# Reading a binder interface on eIF5A

A lysine in an exposed loop is the signature of eukaryotic translation initiation factor 5A (eIF5A), because cells convert it into the unusual amino acid hypusine. The target here was a flowering-plant eIF5A, and the binder was a helical miniprotein of 74 residues. All structures and binding outcomes below were computed, and none was measured.

Target sequence: MSDEEHHFESKADAGASKTYPQQAGTIRKNGYIVIKNRPCKVVEVSTSKTGKHGHAKCHFVAIDIFNAKKLEDIVPSSHNCDVPHVTRTDYQLIDISEDGFVSLLTENGNTKDDLRLPTDETLLAQIKDGFAEGKDLVVTVMSAMGEEQICALKDIGPK

Starting binder: GLTEEFLEELFEDEKDASIEELFEFFEMTLRVIFFSVPIEEQPQLIRKAFSLYMETMKEIVLKEKEEKKKKKKQ

Folding the sequences together gives this model.
């Protein structure tokens, strides 16, 4: 289960960690792990022990949560892995610009303008179609390790 | 990250492995290098992993020879 952070932690970035340690042997499928300095979601874990004196080792297969590349790691079961703080924040979609940027309404009443439409064609089409139909759309933005991306569309239903 | 020093640590446990277990671990190590190490660092780590594999295999074979000698004396 990932740990989600709220916004005050960014004010204290000088002393705050983007990750937290967790023993490799406790990380499960659908959990998160840092590999190659990338936030990843675990899709497979196997554990092996070698000989009668060998230490258990975890083999992780994971997918980068932003660029979808497969990454793998081997970590002794008792060793700590870095686990990213993954947060999800919902924003109301206000506008889609011609260059593919979106305008999102924050809970403070400010506008967040720095994100592009997602590259996943299904999600992209759903957002564009819903906006063109005049639906009241909420998008979910995933944030981890200084990176952000629209990852889901919530349909608030009929207005 | 995966370093030469970390590979040495990982292969230390494999000295108690069977030959088959060692090869499976070596294969897994190559997969991790391929998928998760920057391409410019891969040749160095692959060479190190192969060296560790060969040294560990030699140690396993020597241990098996010594065990056979002890059993013949008994």
């Amino acid at each position: 289960m990932s740990d989600e952070e709220h916004h005050f932690e960014s004010k204290a970035d000088a002393g705050a960690s983007k990750t937290y340690p967790q023993q490799a042997g406790t990380i499960r499928k659908n959990g998160y792990i840092v590999i190659k300095n990338r936030p990843c979601k675990v899709v497979e874990v196997s554990t092996s022990k070698t000989g009668k004196h060998g230490h258990a080792k975890c083999h992780f297969v994971a997918i980068d949560i932003f660029n979808a590349k497969k990454l793998e790691d081997i970590v002794p079961s008792s060793h700590n892995c870095d686990v990213p703080h993954v947060t999800r924040t919902d924003y109301q979609l206000i506008d889609i610009s011609e260059d593919g940027f979106v305008s999102l309404l924050t809970e403070n009443g400010n506008t967040k303008d720095d994100l592009r439409l997602p590259t996943d064609e299904t999600l992209l089409a759903q957002i564009k179609d819903g906006f063109a139909e005049g639906k009241d759309l909420v998008v979910t933005v995933m944030s981890a390790m200084g990176e952000e991306q629209i990852c889901a569309l919530k349909d608030i239903g009929p207005k | 990250g995966l370093t030469e020093e970390f590979l040495e640590e990982l292969f230390e446990d494999e000295k108690d492995a069977s030959i088959e277990e060692l090869f499976e671990f070596f294969e897994m190590t190559l997969r991790v290098i391929f998928f998760s190490v920057p391409i410019e660092e891969q040749p160095q780590l692959i060479r190190k992993a192969f060296s560790l594999y060969m040294e560990t295999m030699k140690e396993i074979v020597l241990k098996e020879k010594e065990e056979k000698k002890k059993k013949k004396k008994q």

Each step made replacements in the parent, the best binder so far, and was compared with it.

## The binder's helices

Step 1 combined F6W in helix 1 with V32N in helix 2. The starting binder had no reliable placement on the target, so neither Phe6 nor Val32 had known partners. Relative to the parent, the pair weakened the predicted interaction and was dropped. The placement remained uncertain, leaving no contacts to explain why.

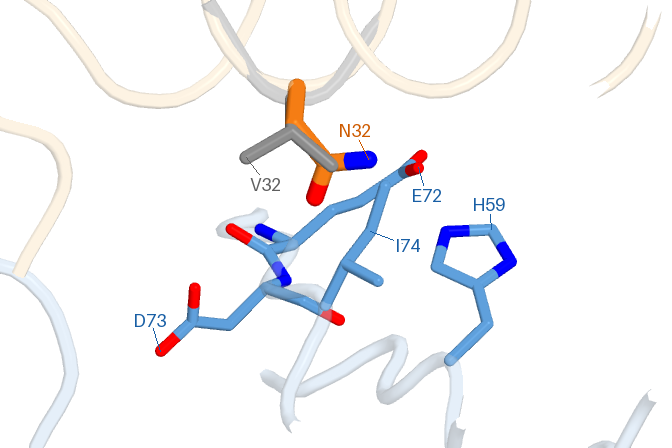
V32N near target His59, Glu72, Asp73 and Ile74, with the old side chain gray, the new one orange and target residues blue. Each close-up shows one of several predicted models, with close polar atoms joined by dashes; the discussion ignores those that don't recur across predictions.

Step 2 made T29V in helix 2, where Thr29 likewise had no assignable partner. Predicted binding went down, and the parent stayed. Valine swapped a hydroxyl for a methyl, but without a trustworthy complex the loss could not be explained.

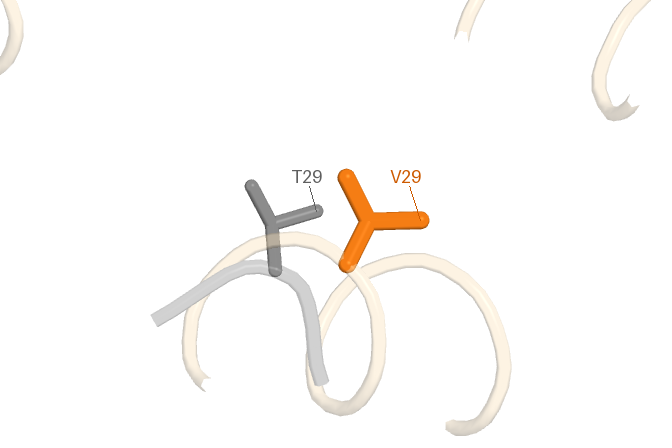
T29V, with the old binder laid onto the new pose and no target residue close enough to draw.

Step 3 paired F35V, late in helix 2, with V37E in the following loop, both still without defined contacts. According to the prediction, the binder became far better at holding the target, and it became the parent. A credible complex emerged: Val35 rested against target Lys70, Leu71 and Glu72, while Glu37 lay along target Lys36 and formed a salt bridge with it. A smaller side chain may have let the helix approach while the charge pair anchored it, though the two effects were not separated.

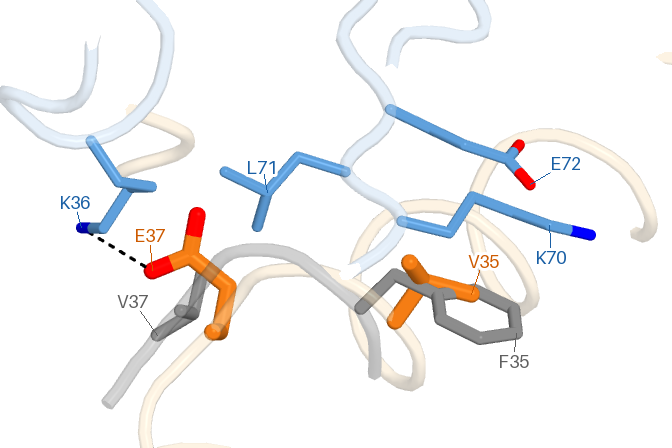
F35V and V37E beside target Lys36, Lys70, Leu71 and Glu72.

## Along the target's strands

Step 4 made F6R, replacing a ring that lay against target Pro76. Carrying it, the binder was predicted to attach more firmly, so it was kept. Arg6 formed a salt bridge with target Asp73 and a hydrogen bond to the backbone of target Ile74, while binder Thr29 gained contact with Ile74. Arginine's long, positive side chain apparently suited this polar strand better than a ring did.

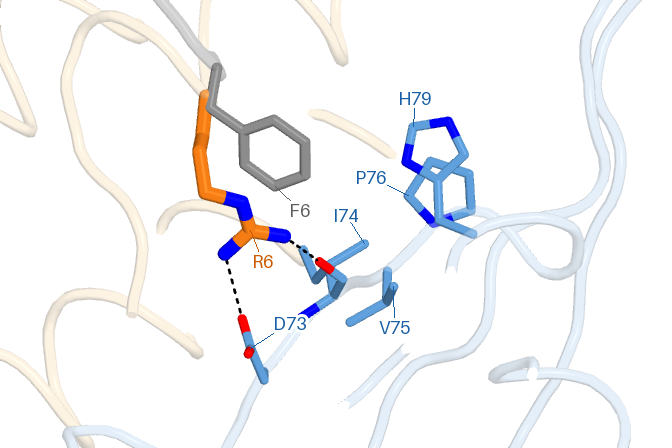
F6R beside target Asp73, Ile74, Val75, Pro76 and His79.

Step 5 combined F25W and S36D in helix 2. Phe25 had covered target Lys57 and Ile74, and Ser36 had hydrogen-bonded to the backbone of target Glu72. There was reason to expect much weaker binding, and both were discarded. The binder no longer had a dependable placement. Tryptophan may have been too large, or aspartate, normally unable to donate a hydrogen bond, may have clashed with the acidic strand.

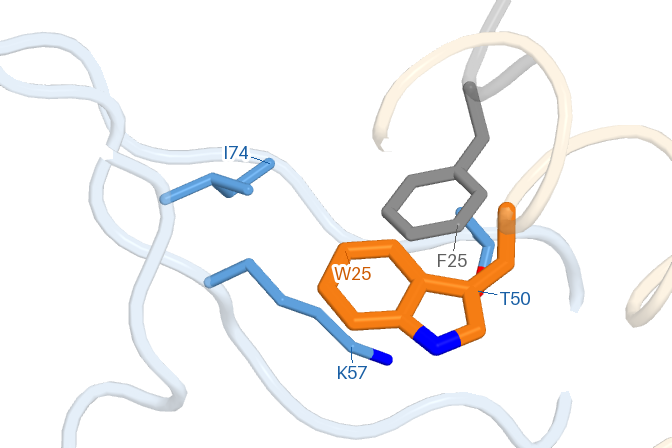
F25W among target Thr50, Lys57 and Ile74.

Step 6 joined S18T, in the loop between the helices, to T29V. Ser18 had no persistent partner, and Thr29 touched target Ile74. Relative to the parent, the predicted interaction was about equally strong, and the parent was retained. Thr18 found no partner either, Val29 only grazed Ile74, and binder Leu10 lost contact with it. Added hydrophobicity evidently brought no closer fit.

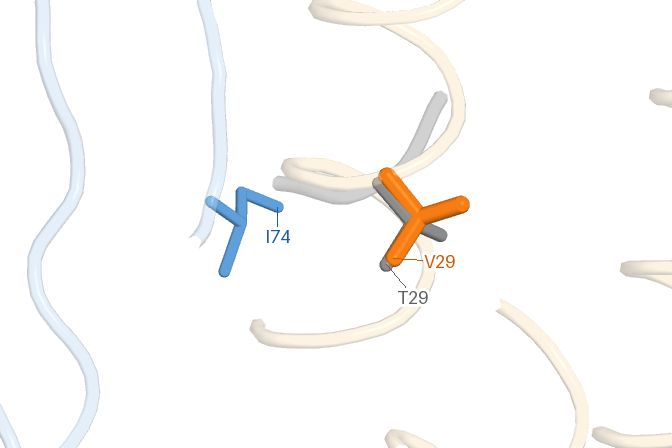
T29V beside target Ile74.

Step 7 made G1W and V35K. The terminal Gly1 had brushed target Lys36 and Asp73, while Val35 sat against target Lys70, Leu71 and Glu72. Predicted binding fell sharply, and neither was kept. No reliable complex remained. Tryptophan could have crowded the terminus, or the new lysine could have been repelled by Lys70.

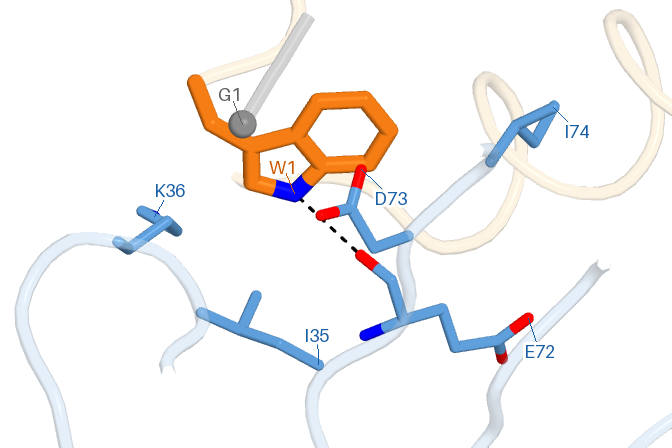
G1W near target Ile35, Lys36, Glu72, Asp73 and Ile74.

Step 8 combined L10W in helix 1 with V32I. Leu10 had nestled among target Lys57, Ile74 and Pro76, and Val32 had lain along target Glu72, Asp73 and Ile74. According to the prediction, the binder became far worse at holding the target, so the parent stood. Its placement became uncertain. Both replacements added bulk around Ile74, suggesting that at least one had no room.

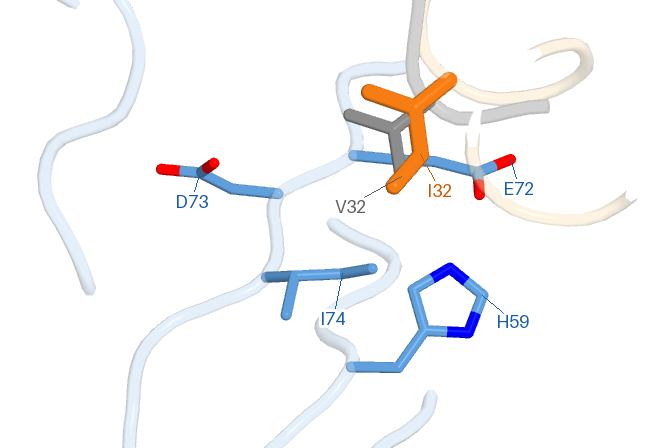
V32I near target His59, Glu72, Asp73 and Ile74.

## The lysine loop and its flanks

Step 9 made E14A in helix 1 and V35A. Glu14 had touched and hydrogen-bonded to target Thr50 and formed a salt bridge with target Lys57; Val35 had spanned target Lys70 to Glu72. With both alanines, the binder was expected to attach less firmly, and they were dropped. Ala14 only skimmed Thr50, and Ala35 retained just Glu72. Binder Ala17 and Phe25 moved against Thr50, but binder Asp16 lost its hydrogen bonds to the backbone of target Lys52 and His53. The new packing probably could not repay these losses.

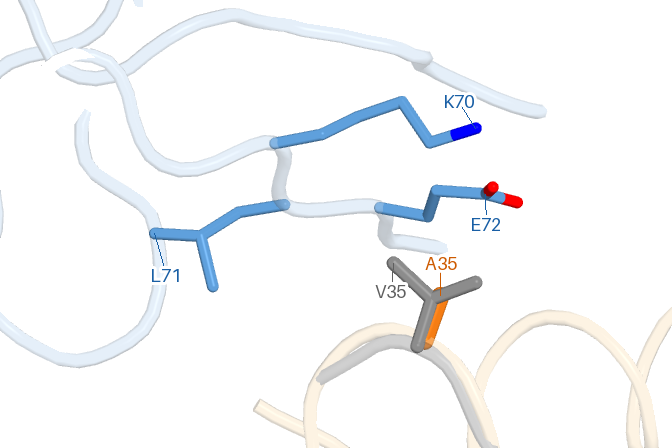
V35A beside target Lys70, Leu71 and Glu72.

Step 10 paired E21F and R31P in helix 2. Glu21 had rested on target Thr50 and hydrogen-bonded to the backbone of target Gly51, while Arg31 leaned on target Glu72. There was reason to expect weaker binding, and the pair was rejected. Phe21 spread over target Ser48, Lys49 and Thr50, but Pro31 scarcely reached Glu72. Binder Asp16 lost its loop hydrogen bonds, and binder Thr29 left target Ile74. Lost polar contacts or a proline-distorted helix could each have been responsible.

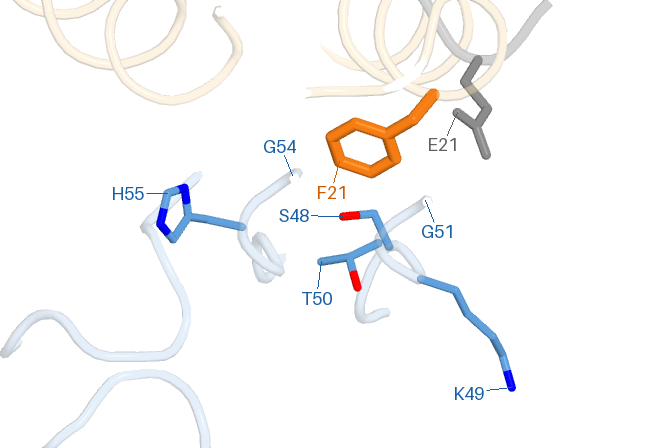
E21F near target Ser48, Lys49, Thr50, Gly51, Gly54 and His55.

Step 11 made L10N and E37Q, altering the leucine against target Lys57, Ile74 and Pro76 and the glutamate paired with target Lys36. Relative to the parent, the predicted interaction was much weaker, and neither was retained. Asn10 offered only a hydrogen bond from its backbone to Lys57, and Gln37 hardly met Lys36. Binder Asp16 lost its bond to target His53, and binder Thr29 its contact with Ile74. Removing both nonpolar packing and a salt bridge was the likely cost.

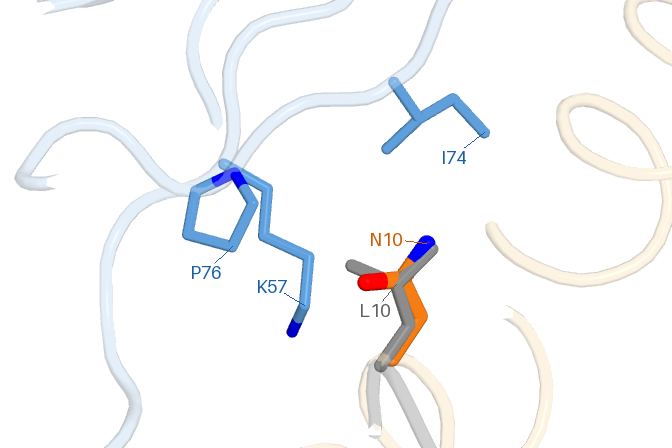
L10N among target Lys57, Ile74 and Pro76.

Step 12 combined L10A, at the same packing position, with D16N, where aspartate had hydrogen-bonded to the backbone of target Lys52 and His53. Predicted binding dropped steeply, and the parent stayed. Ala10 just brushed target Lys57, Asn16 only grazed target Thr50 and Gly51, and binder Thr29 again left target Ile74. Alanine was probably too short, and a neutral amide may have held the loop less well than a carboxylate.

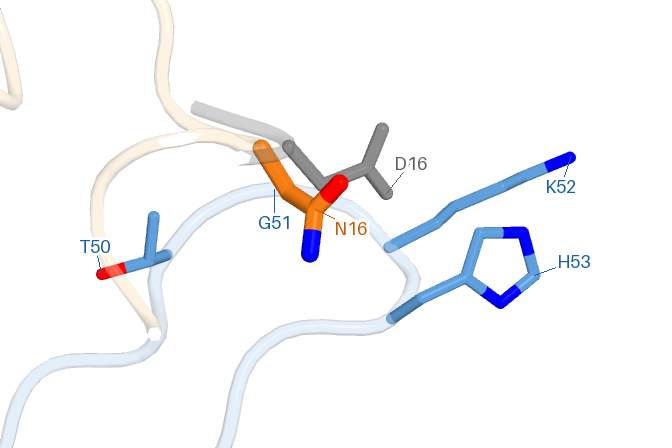
D16N beside target Thr50, Gly51, Lys52 and His53.

## The end of helix 2 and the target's lysines

Step 13 made S36N and P38S. Ser36 had hydrogen-bonded to the backbone of target Glu72, and Pro38 had lightly touched target Lys36. According to the prediction, the binder became better at holding the target, and it became the new parent. Asn36 kept the Glu72 bond, packed against target Lys36 and Leu71, and hydrogen-bonded to Lys36 through its own backbone. Ser38 had no lasting partner. The backbone of binder Gly1 gained a bond to target Asp73, while binder Val32 left Asp73 and binder Glu37 kept only its salt bridge. Asparagine's reach plausibly helped, although removing proline may also have freed the backbone.

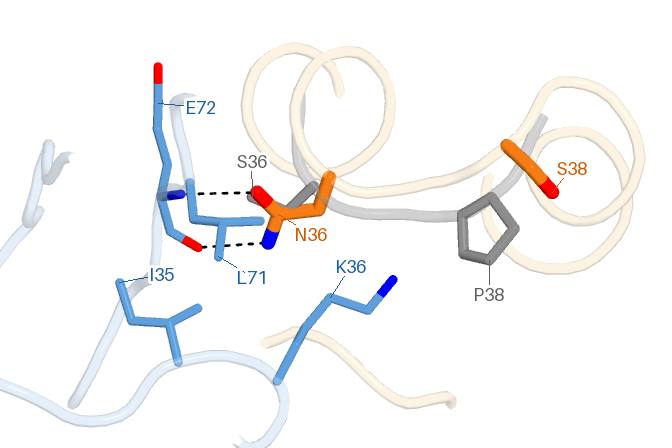
S36N and P38S near target Ile35, Lys36, Leu71 and Glu72.

Step 14 paired D13E in helix 1 with E37V. Asp13 had touched target His55 and formed a salt bridge with target Lys57, and Glu37 had paired with target Lys36. Carrying these, the binder was predicted to attach far less firmly, and both were dropped. The complex became unreliable. Valine could not pair with Lys36, and the longer glutamate may have fitted poorly despite preserving the charge.

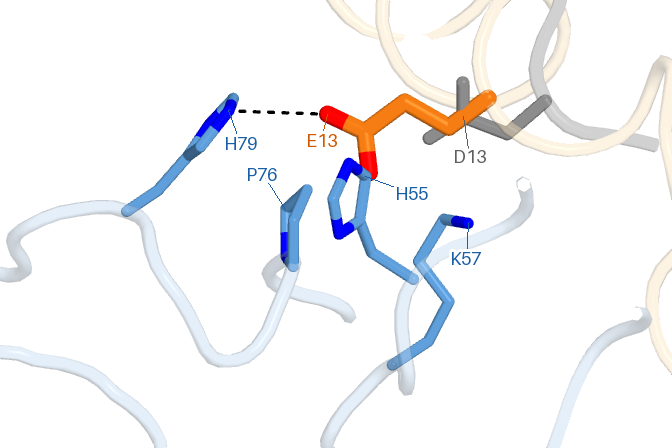
D13E near target His55, Lys57, Pro76 and His79.

Step 15 made E21Q and N36E. Glu21 had contacted target Thr50 and the Gly51 backbone, while Asn36 engaged target Lys36, Leu71 and the Glu72 backbone. There was reason to expect much weaker binding, so the parent remained. Gln21 only skimmed target Lys49 and Gly51, and binder Asp16 lost its bond to target Lys52. Glu36 formed a salt bridge with Lys36, but binder Glu37 lost its own. The bridge had apparently just changed hands, at the expense of hydrogen bonds.

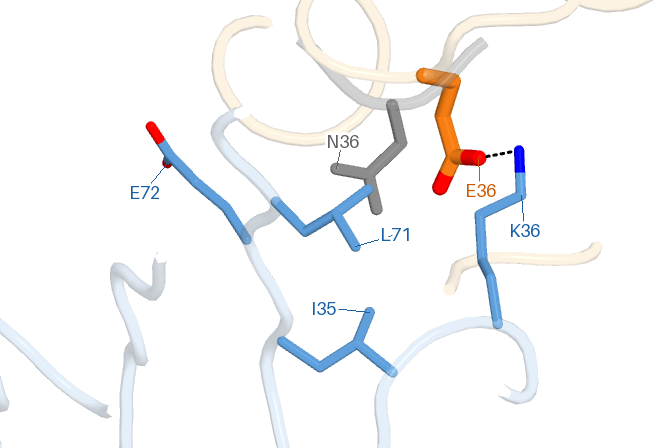
N36E beside target Ile35, Lys36, Leu71 and Glu72.

Step 16 combined D16K and N36R. Asp16 had bonded to the backbone of target Lys52 and rested on target His53, and Asn36 had linked target Lys36, Leu71 and Glu72. Predicted binding went down greatly, and the pair was discarded. No credible placement survived. Each replacement put a positive charge near a target lysine, making repulsion a plausible cause.

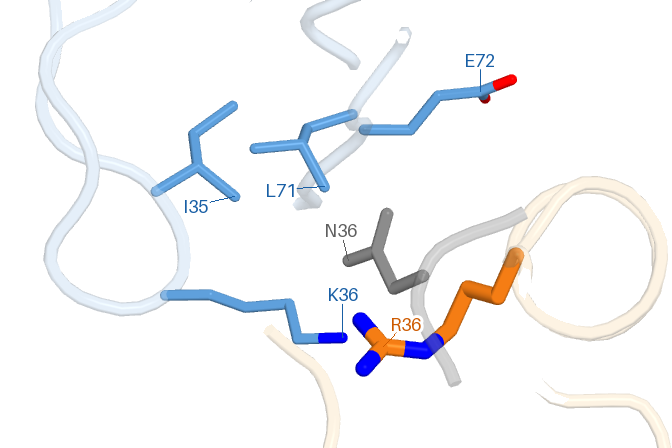
N36R near target Ile35, Lys36, Leu71 and Glu72.

## What the target asks of a binder

The best design came from step 13 and carried F6R, F35V, S36N, V37E and P38S. It had a confidently modelled interface and was predicted to bind far better than the start.

Final binder: GLTEERLEELFEDEKDASIEELFEFFEMTLRVIFVNESIEEQPQLIRKAFSLYMETMKEIVLKEKEEKKKKKKQ

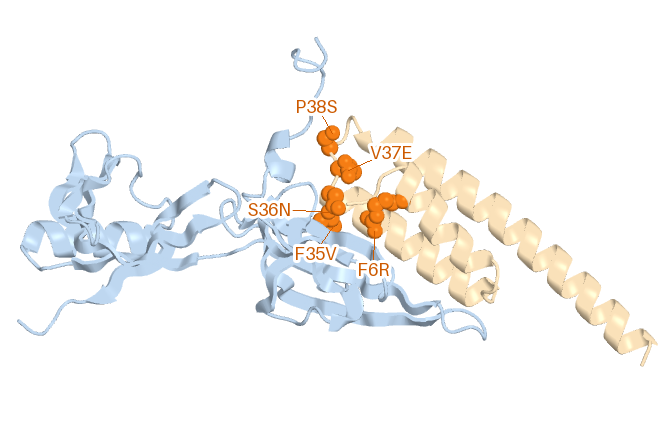
The final complex, with the target pale blue, the binder pale orange and side chains that differ from the start as orange spheres.

The predictions favored a closely fitted nonpolar core, with binder Leu10, Phe25, Met28 and Val32 around target Ile74, and a compact Val35 against target Leu71 and its neighbors. Polar residues surrounded it. Binder Arg6 met target Asp73, and a neutral Asn36 bonded to the target's Glu72 backbone. The binder's acids served the basic regions: Asp13 and Glu14 at target Lys57, Asp16 and Glu21 at the loop from Thr50 to His53, and Glu37 at target Lys36.

The predictions disfavored designs that enlarged the core side chains, shortened Leu10, removed those acids, charged position 36, put proline inside helix 2 or placed positive charges beside target lysines. These warnings came from paired replacements, so each individual contribution remained an inference.